Mutating an antibody Fv against a DUF4176 protein

The surface this antibody covers is a patchwork of strands and loops, mixing aromatic, aliphatic and acidic side chains. It belongs to a DUF4176 domain-containing protein from Lactobacillales, and the sequence may be just one domain of that protein. All structures and outcomes here come from computed predictions, not from measurements.

The target: MSENNYILPIGSVVRLKKGDVLLMIVGRAQLFNQNGKIGYFDYSATLYPQGIDGSQEFVFFNIEDIDEVIFEGYRNSQEIDFADNYEKNIETITYPKLVVED

The starting Fv: VH: QVQLQQPGAELVKPGASVKLSCKASGYTFQGSVINWVKQRPGQGLEWIGNIQVMNLLANYNEKFKRKATLTVDTSSSTAYMQLSSLTSDDSAVYYCVRFRVLISGKAYWGQGTLVTVSA VL: DIVMTQAAPSVSVTPGESVSISCRSSKSLLGYDGFNYLYWFLQRPGQSPQLLIYRASNRASGVPDRFSGSGSGTAFTLRISRVEAEDVGVYYCLQTKELPFTFGAGTKLELK

Folding the sequences together gives this model.
Amino acid sequence: MSENNYILPIGSVVRLKKGDVLLMIVGRAQLFNQNGKIGYFDYSATLYPQGIDGSQEFVFFNIEDIDEVIFEGYRNSQEIDFADNYEKNIETITYPKLVVED
Amino acid sequence: QVQLQQPGAELVKPGASVKLSCKASGYTFQGSVINWVKQRPGQGLEWIGNIQVMNLLANYNEKFKRKATLTVDTSSSTAYMQLSSLTSDDSAVYYCVRFRVLISGKAYWGQGTLVTVSA
Amino acid sequence: DIVMTQAAPSVSVTPGESVSISCRSSKSLLGYDGFNYLYWFLQRPGQSPQLLIYRASNRASGVPDRFSGSGSGTAFTLRISRVEAEDVGVYYCLQTKELPFTFGAGTKLELK
């Protein structure tokens, strides 16, 4: 498995290359519809420590956008199975990987 | 590019309701929070409320809680604000706004809809 | 509710000179993340508001460096150096520390 492409678990806290806020990962490989273009990001995140408070936007980004992993979330056997199969499953996805627009 | 499009004007009668639209484009609408702001002619800005699209969670300024109802249609990337029981005090420009001010130092305002309540 | 107070409803400045606009909040806007949840907007005549400063002191993209923000907690200042005609308009502060989000009443900048 590729070290740089190994998906982080939900609950991980990161900082992005083009940002200075902390983000907590809450979703992975979610599909989004943007005006008829369906695609995915590796990660969906919320602001840390605020979490989902209804007033802050979700932030979407990919593995390559991460500058620093502050905290790696919990991994059990189910999580490890997901992570081990992530690259393989993503290769079969028919929708494009979206690029950070912000 | 990120855009929020609003109709320019609405003329309505007292006691009626109006549903204002805000069509978003150029970004992933599902993750956004749409804010609504009122500005009476020659007056300042008042925050009405917001709605988080993904969870359909709306927050209202108590002043507007009985006046405004916020909704979204994810399939058309459109946010709506319904104003009920209109009076002359409701005549104003209403903006929809995407505040990413904390995260990325950006804010995206619609052009505003002028609502005129006239007998 | 957090009350945002802009004490001066208007300021007059000679073109090329500098001006400061103040904003005070009834509660601290400093969050646990170390950020001040305070923002400055300019509304030019006939236009939608435009973001100038975020998190009290950071210039938004495309904003000239003659705009600067300072302050923390409950007292904040927007400074405009070398004022130009395009700076005419109403300046609002906004807090997003707590719901409801609240604006200051605005400070109108006029040229002498």

Heavy- and light-chain residues carry H: and L:, while target residues have no prefix. Numbering is sequential along each chain. Each variant is built from the working design, the best so far, and compared with it.

Are H:S32→Q and L:F35→S together likely to hurt the interaction? Yes, the predicted loss is large. In CDR-H1, H:S32 only grazes E57, while L:F35 in CDR-L1 rests against V21. The variant has no reliable modelled pose. Crowding by glutamine or removal of the aromatic ring could be responsible, and the pairing cannot distinguish them.

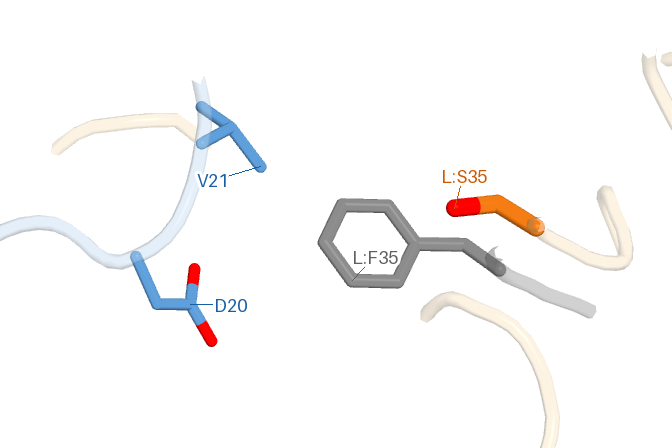
L:F35→S beside D20 and V21, with the old side chain gray, the new one orange and target residues blue. In every panel, a dashed line is a polar contact in that particular model; a bond that most other predictions lack is treated as absent in the text.

Is H:I103→L a gain, a loss or a wash? A large predicted loss. This CDR-H3 isoleucine packs against L47 and V59, but with leucine the complex cannot be modelled confidently. The two are equally large and similarly hydrophobic, so the position of the branch probably matters.

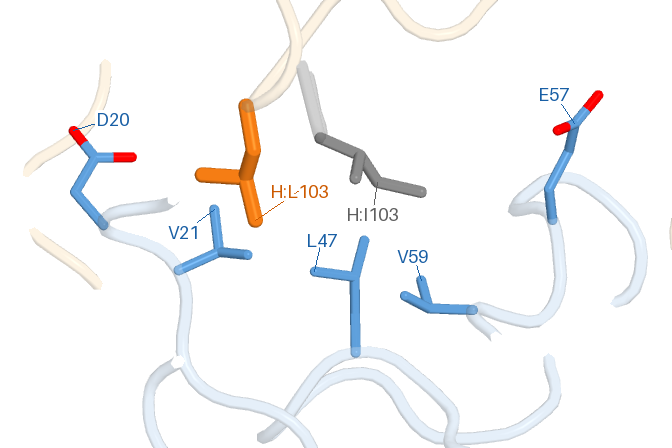
H:I103→L near L47 and V59, with the variant laid onto the earlier design's pose.

Should H:I103→V be considered a downgrade? Yes, a steep one in the prediction. Valine keeps isoleucine's branch next to the backbone but is a carbon shorter, and no dependable pose emerges. Taken with leucine, this suggests that the L47 and V59 patch needs both isoleucine's shape and its reach.

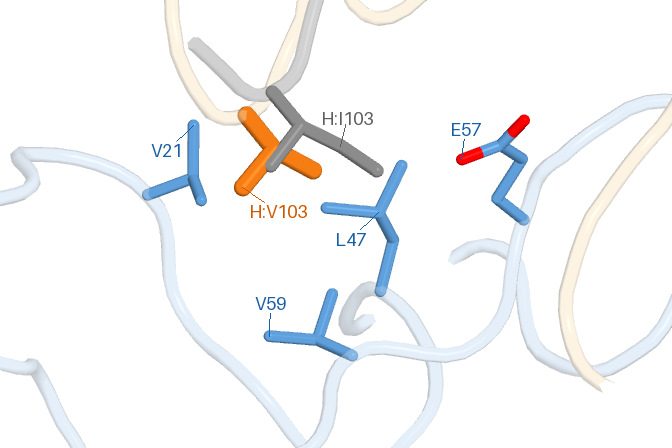
H:I103→V near V21, L47, E57 and V59.

True or false: H:S32→R would favor binding. False; it is predicted to disfavor binding strongly. Arginine might seem a natural partner for E57, which the serine brushes, yet the docking becomes uncertain. There may simply be too little room, which would also fit the earlier glutamine variant.

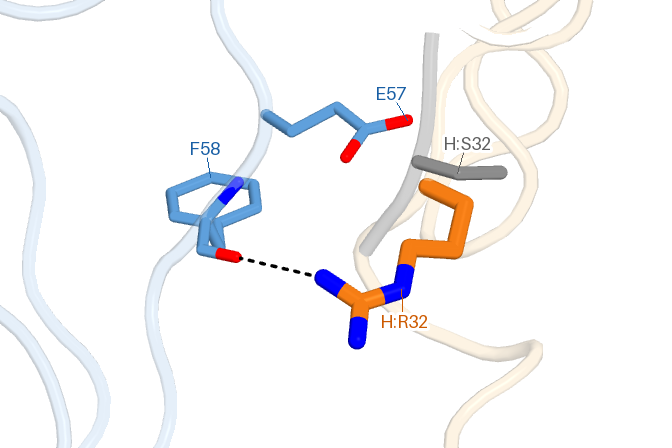
H:S32→R beside E57 and F58.

Would H:M54→F with H:I103→L harm the interaction? Yes, severely, according to the model. H:M54 in CDR-H2 lies against F32, F58 and F60, and H:I103 against L47 and V59. The variant finds no convincing placement. Since H:I103→L does this alone, we learn little about phenylalanine at H:54.

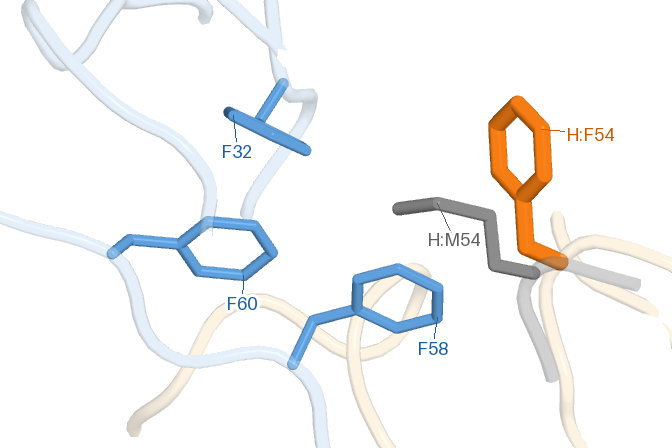
H:M54→F among F32, F58 and F60, with the variant laid onto the earlier design's pose.

What about H:N55→L: gain, loss or wash? A predicted gain. The CDR-H2 asparagine only skims I52 and F58, whereas leucine packs against F58, plausibly because a nonpolar side chain suits that ring better. H:S32 also settles against E57, although H:Q30 leaves F32 and H:N50 loses its hydrogen bond to S55. This variant becomes the working design.

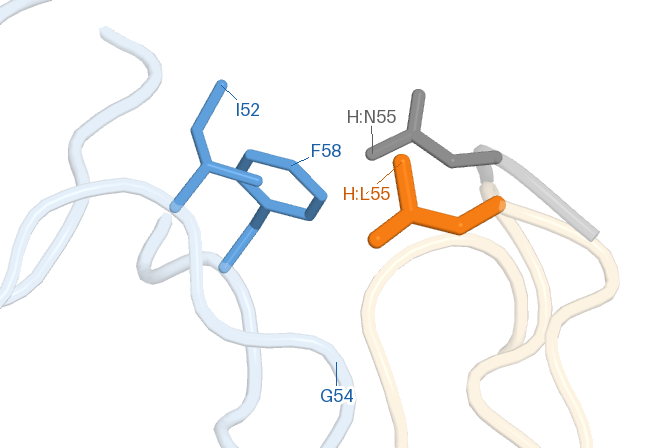
H:N55→L beside I52, G54 and F58.

Is H:K106→R with L:Y32→A a downgrade? No, a predicted upgrade. The CDR-H3 lysine hardly reaches D102, but arginine hydrogen-bonds to its backbone. In CDR-L1, alanine gives up the tyrosine's packing on P49. Meanwhile H:R98 and H:R100 trade salt bridges with D102 for bridges with E101, against which H:V2 now packs. The rearrangement at this acidic end of the target may explain the gain, but neither mutation can be credited alone. Both are carried forward.

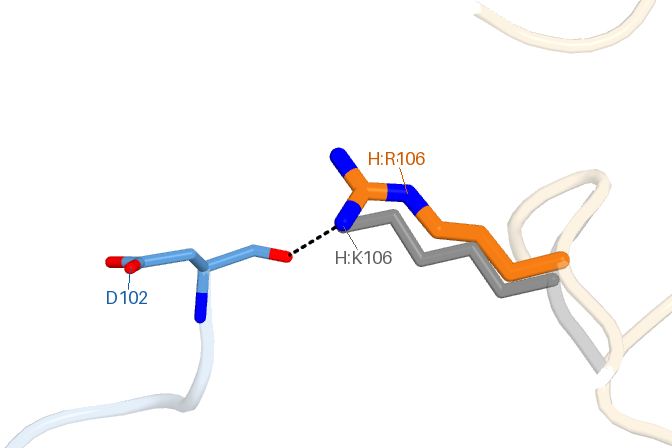
H:K106→R beside D102.

True or false: H:R100→Y would strengthen binding. False; binding is expected to be much weaker. This CDR-H3 arginine forms salt bridges with E57 and E101. Tyrosine cannot supply the positive charge, which likely explains why the model no longer settles on a pose.

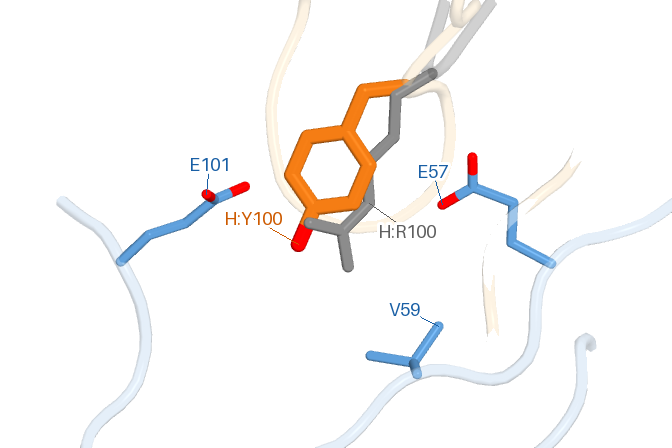
H:R100→Y near E57, V59 and E101.

Is H:G31→R likely to damage the interaction? Yes, the computed damage is heavy. H:G31 in CDR-H1 makes a backbone-to-backbone hydrogen bond with F58, and the arginine variant cannot be placed with confidence. So close an approach probably leaves no space for a long side chain.

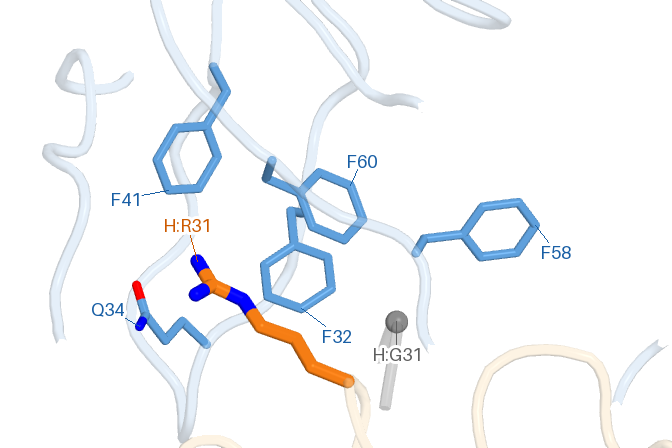
H:G31→R near F32, Q34, F41, F58 and F60.

Does H:S104→G come out as a gain, a loss or a wash? A gain, as modelled. The CDR-H3 serine has no stable contact, but glycine forms a backbone-to-backbone hydrogen bond with K18, perhaps because the loop can now bend closer. H:L102 gains packing on V21 and L47 as H:I103 leaves L47. H:R100 loses its E57 salt bridge and bonds to the E101 backbone, and H:S32 stops packing on E57. The glycine joins the working design.

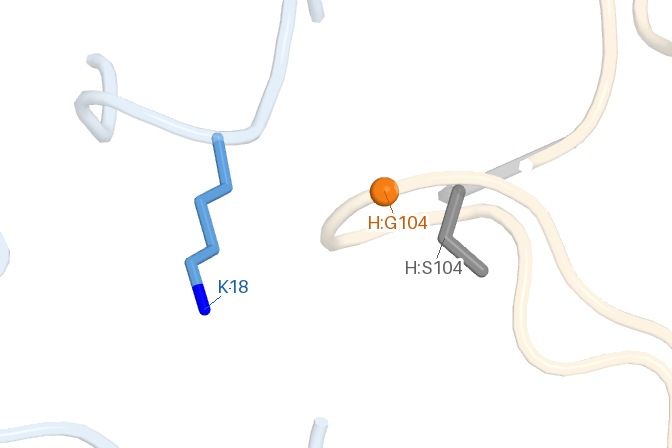
H:S104→G beside K18.

Should H:Y27→H count as a step down? No, it is predicted to be essentially a lateral move. The CDR-H1 tyrosine packs on E101, while histidine hydrogen-bonds to E101 and packs on L98. H:T28 exchanges its contacts with F32 and Q34 for packing on F41, and H:V2 leaves E101. Gains and losses appear to cancel, and tyrosine stays.

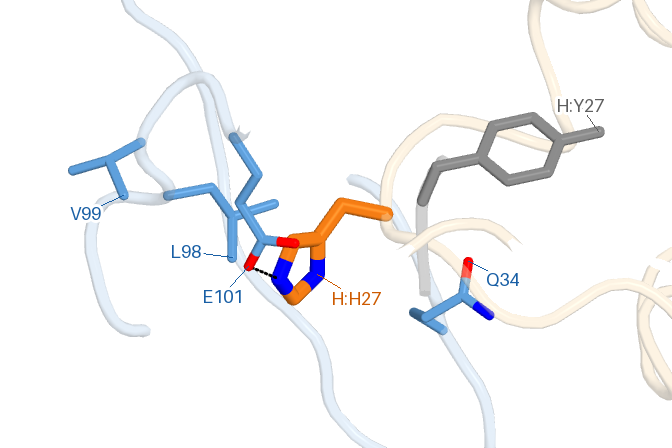
H:Y27→H near Q34, L98, V99 and E101.

True or false: H:R98→K would favor binding. False; the prediction turns sharply against it. At the base of CDR-H3, arginine packs on E57 and bridges both E57 and E101, whereas lysine keeps only the E57 bridge. The H:V2 contact with E101 and the H:Y108 bond to the D102 backbone also disappear. Charge alone seems insufficient, as arginine's broad tip can serve two acids more readily.

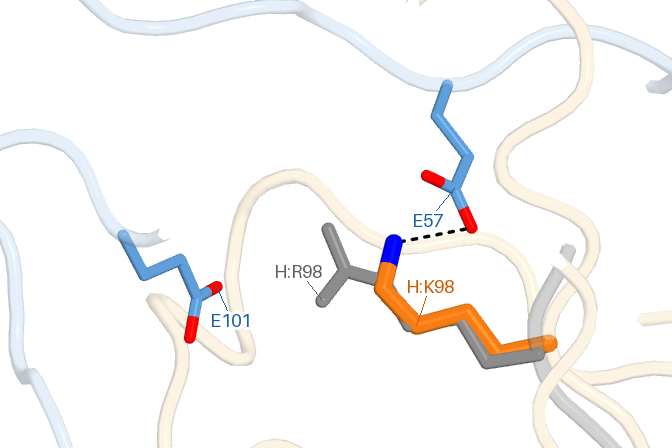
H:R98→K beside E57 and E101.

Might H:G104→V hurt the interaction? Yes, a major predicted setback. Glycine bonds backbone to backbone with K18, and with valine no trustworthy pose is found. Serine also ranks below glycine here, so the loop probably needs glycine's small size or flexibility.

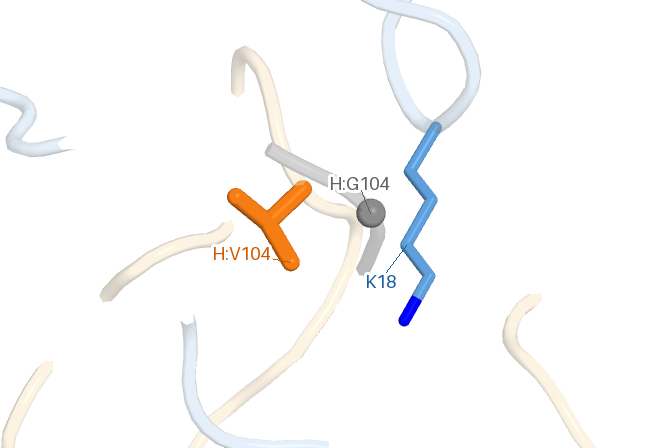
H:G104→V beside K18, with the variant laid onto the earlier design's pose.

Taken together, are H:L102→R and L:F35→W a gain, a loss or a wash? A substantial computed loss. The CDR-H3 leucine packs on V21, L47 and V59, but arginine retains only L47. Tryptophan keeps the phenylalanine's contact with V21 and drops D20. H:M54 gains F32, while H:V2 and H:R98 lose their E101 contacts and H:N59 its bond to G54. A charge on a hydrophobic patch is a plausible cause, though the bulkier ring may contribute.

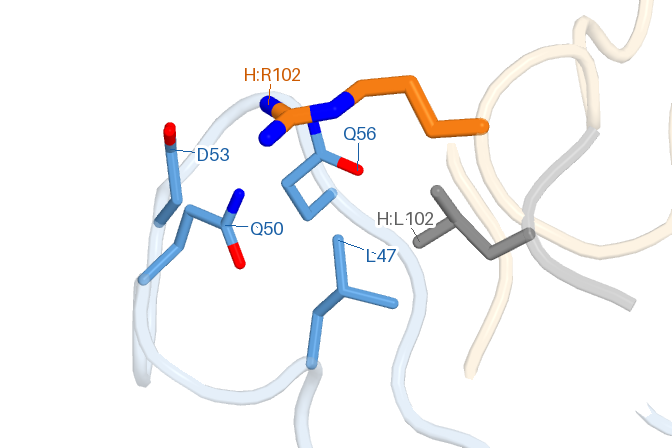
H:L102→R near L47, Q50, D53 and Q56, with the old binder laid onto the new pose.

Is H:V33→Y with H:R106→K a downgrade? Yes, a large one by prediction. H:V33 in CDR-H1 packs on Q56 and E57 and bonds to E57 through its backbone. Tyrosine keeps the packing and reaches G54, hydrogen-bonding to its backbone, but the E57 bond goes. Lysine still bonds to the D102 backbone, without arginine's packing. Although L:F101 gains S55, H:Q52 loses G54 and Q56, and H:Y108 loses D102. Tyrosine may displace H:Q52, but the two mutations' effects cannot be separated.

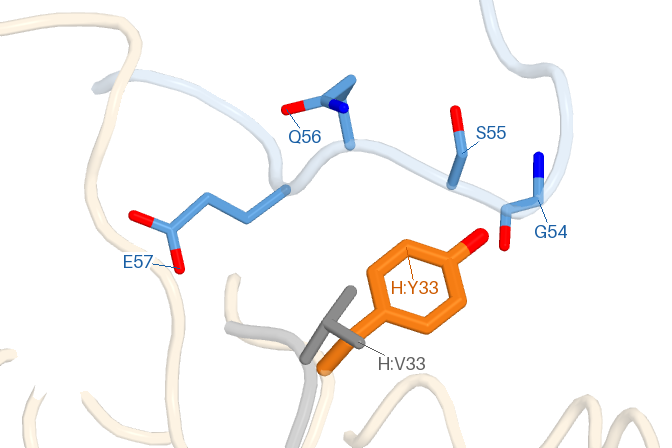
H:V33→Y beside G54, S55, Q56 and E57.

True or false: H:G31→D with L:N58→V would help binding. False; predicted binding suffers greatly. H:G31 bonds to the F58 backbone, L:N58 in CDR-L2 bonds to D20, and the variant's placement is left unresolved. Aspartate may crowd H:31 as arginine seems to, but valine's inability to make a side-chain hydrogen bond could matter too.

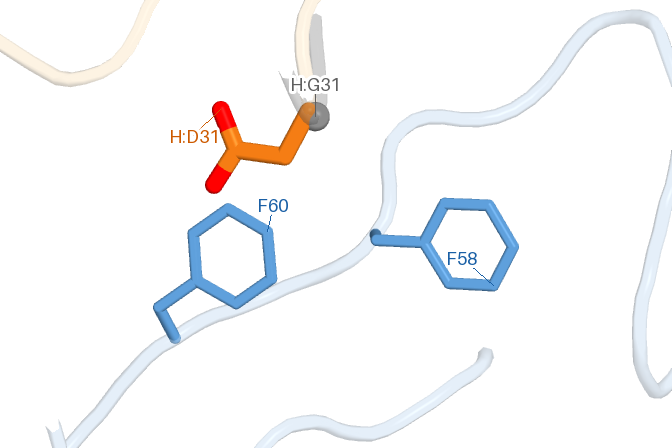
H:G31→D beside F58 and F60, with the variant laid onto the earlier design's pose.

Is H:L57→P likely to impair the interaction? Yes, and the modelled drop is large. The CDR-H2 leucine packs on G54, while proline makes no lasting contact. H:Q52 also loses G54 and H:M54 loses F58, suggesting that proline distorts the loop. New packing of L:A32 on P49 and L:F101 on S55 does not compensate.

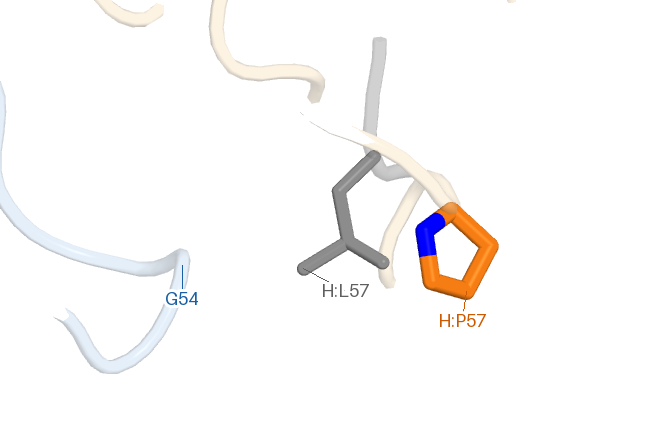
H:L57→P beside G54.

The best design overall carries H:N55→L, H:S104→G, H:K106→R and L:Y32→A. It ranks far above the start, with a confidently predicted interface.

Its sequence: VH: QVQLQQPGAELVKPGASVKLSCKASGYTFQGSVINWVKQRPGQGLEWIGNIQVMLLLANYNEKFKRKATLTVDTSSSTAYMQLSSLTSDDSAVYYCVRFRVLIGGRAYWGQGTLVTVSA VL: DIVMTQAAPSVSVTPGESVSISCRSSKSLLGADGFNYLYWFLQRPGQSPQLLIYRASNRASGVPDRFSGSGSGTAFTLRISRVEAEDVGVYYCLQTKELPFTFGAGTKLELK

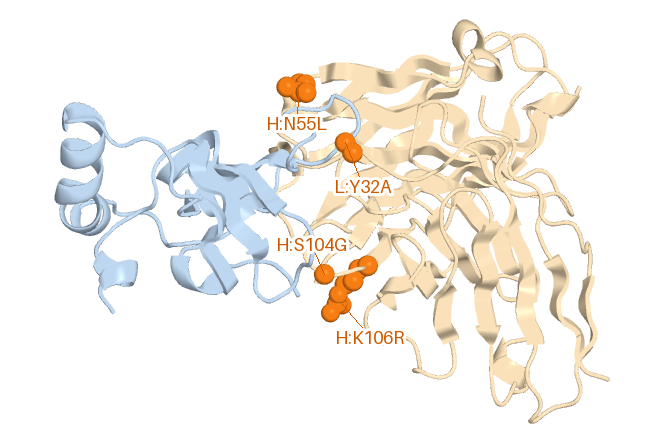
The final complex, with the target pale blue, the binder pale orange and side chains that differ from the start as orange spheres.

The predictions favor nonpolar side chains on two target patches: H:M54 and H:L55 against F58, with the methionine also on F60, and H:L102 and H:I103 over L16, V21, L47, V59 and V100. For the acidic E57, E101 and D102, they favor arginines at H:98 and H:100, and probably H:106. They favor glycine at H:31 and H:104, where the binder's backbone meets those of F58 and K18, and retaining leucine at H:57. H:27 accepts tyrosine or histidine.

They argue against long side chains at H:31 and H:32, valine at H:104, proline at H:57 and tyrosine at H:100. Even conservative swaps, leucine or valine for H:I103 and lysine for H:R98, are predicted to be costly.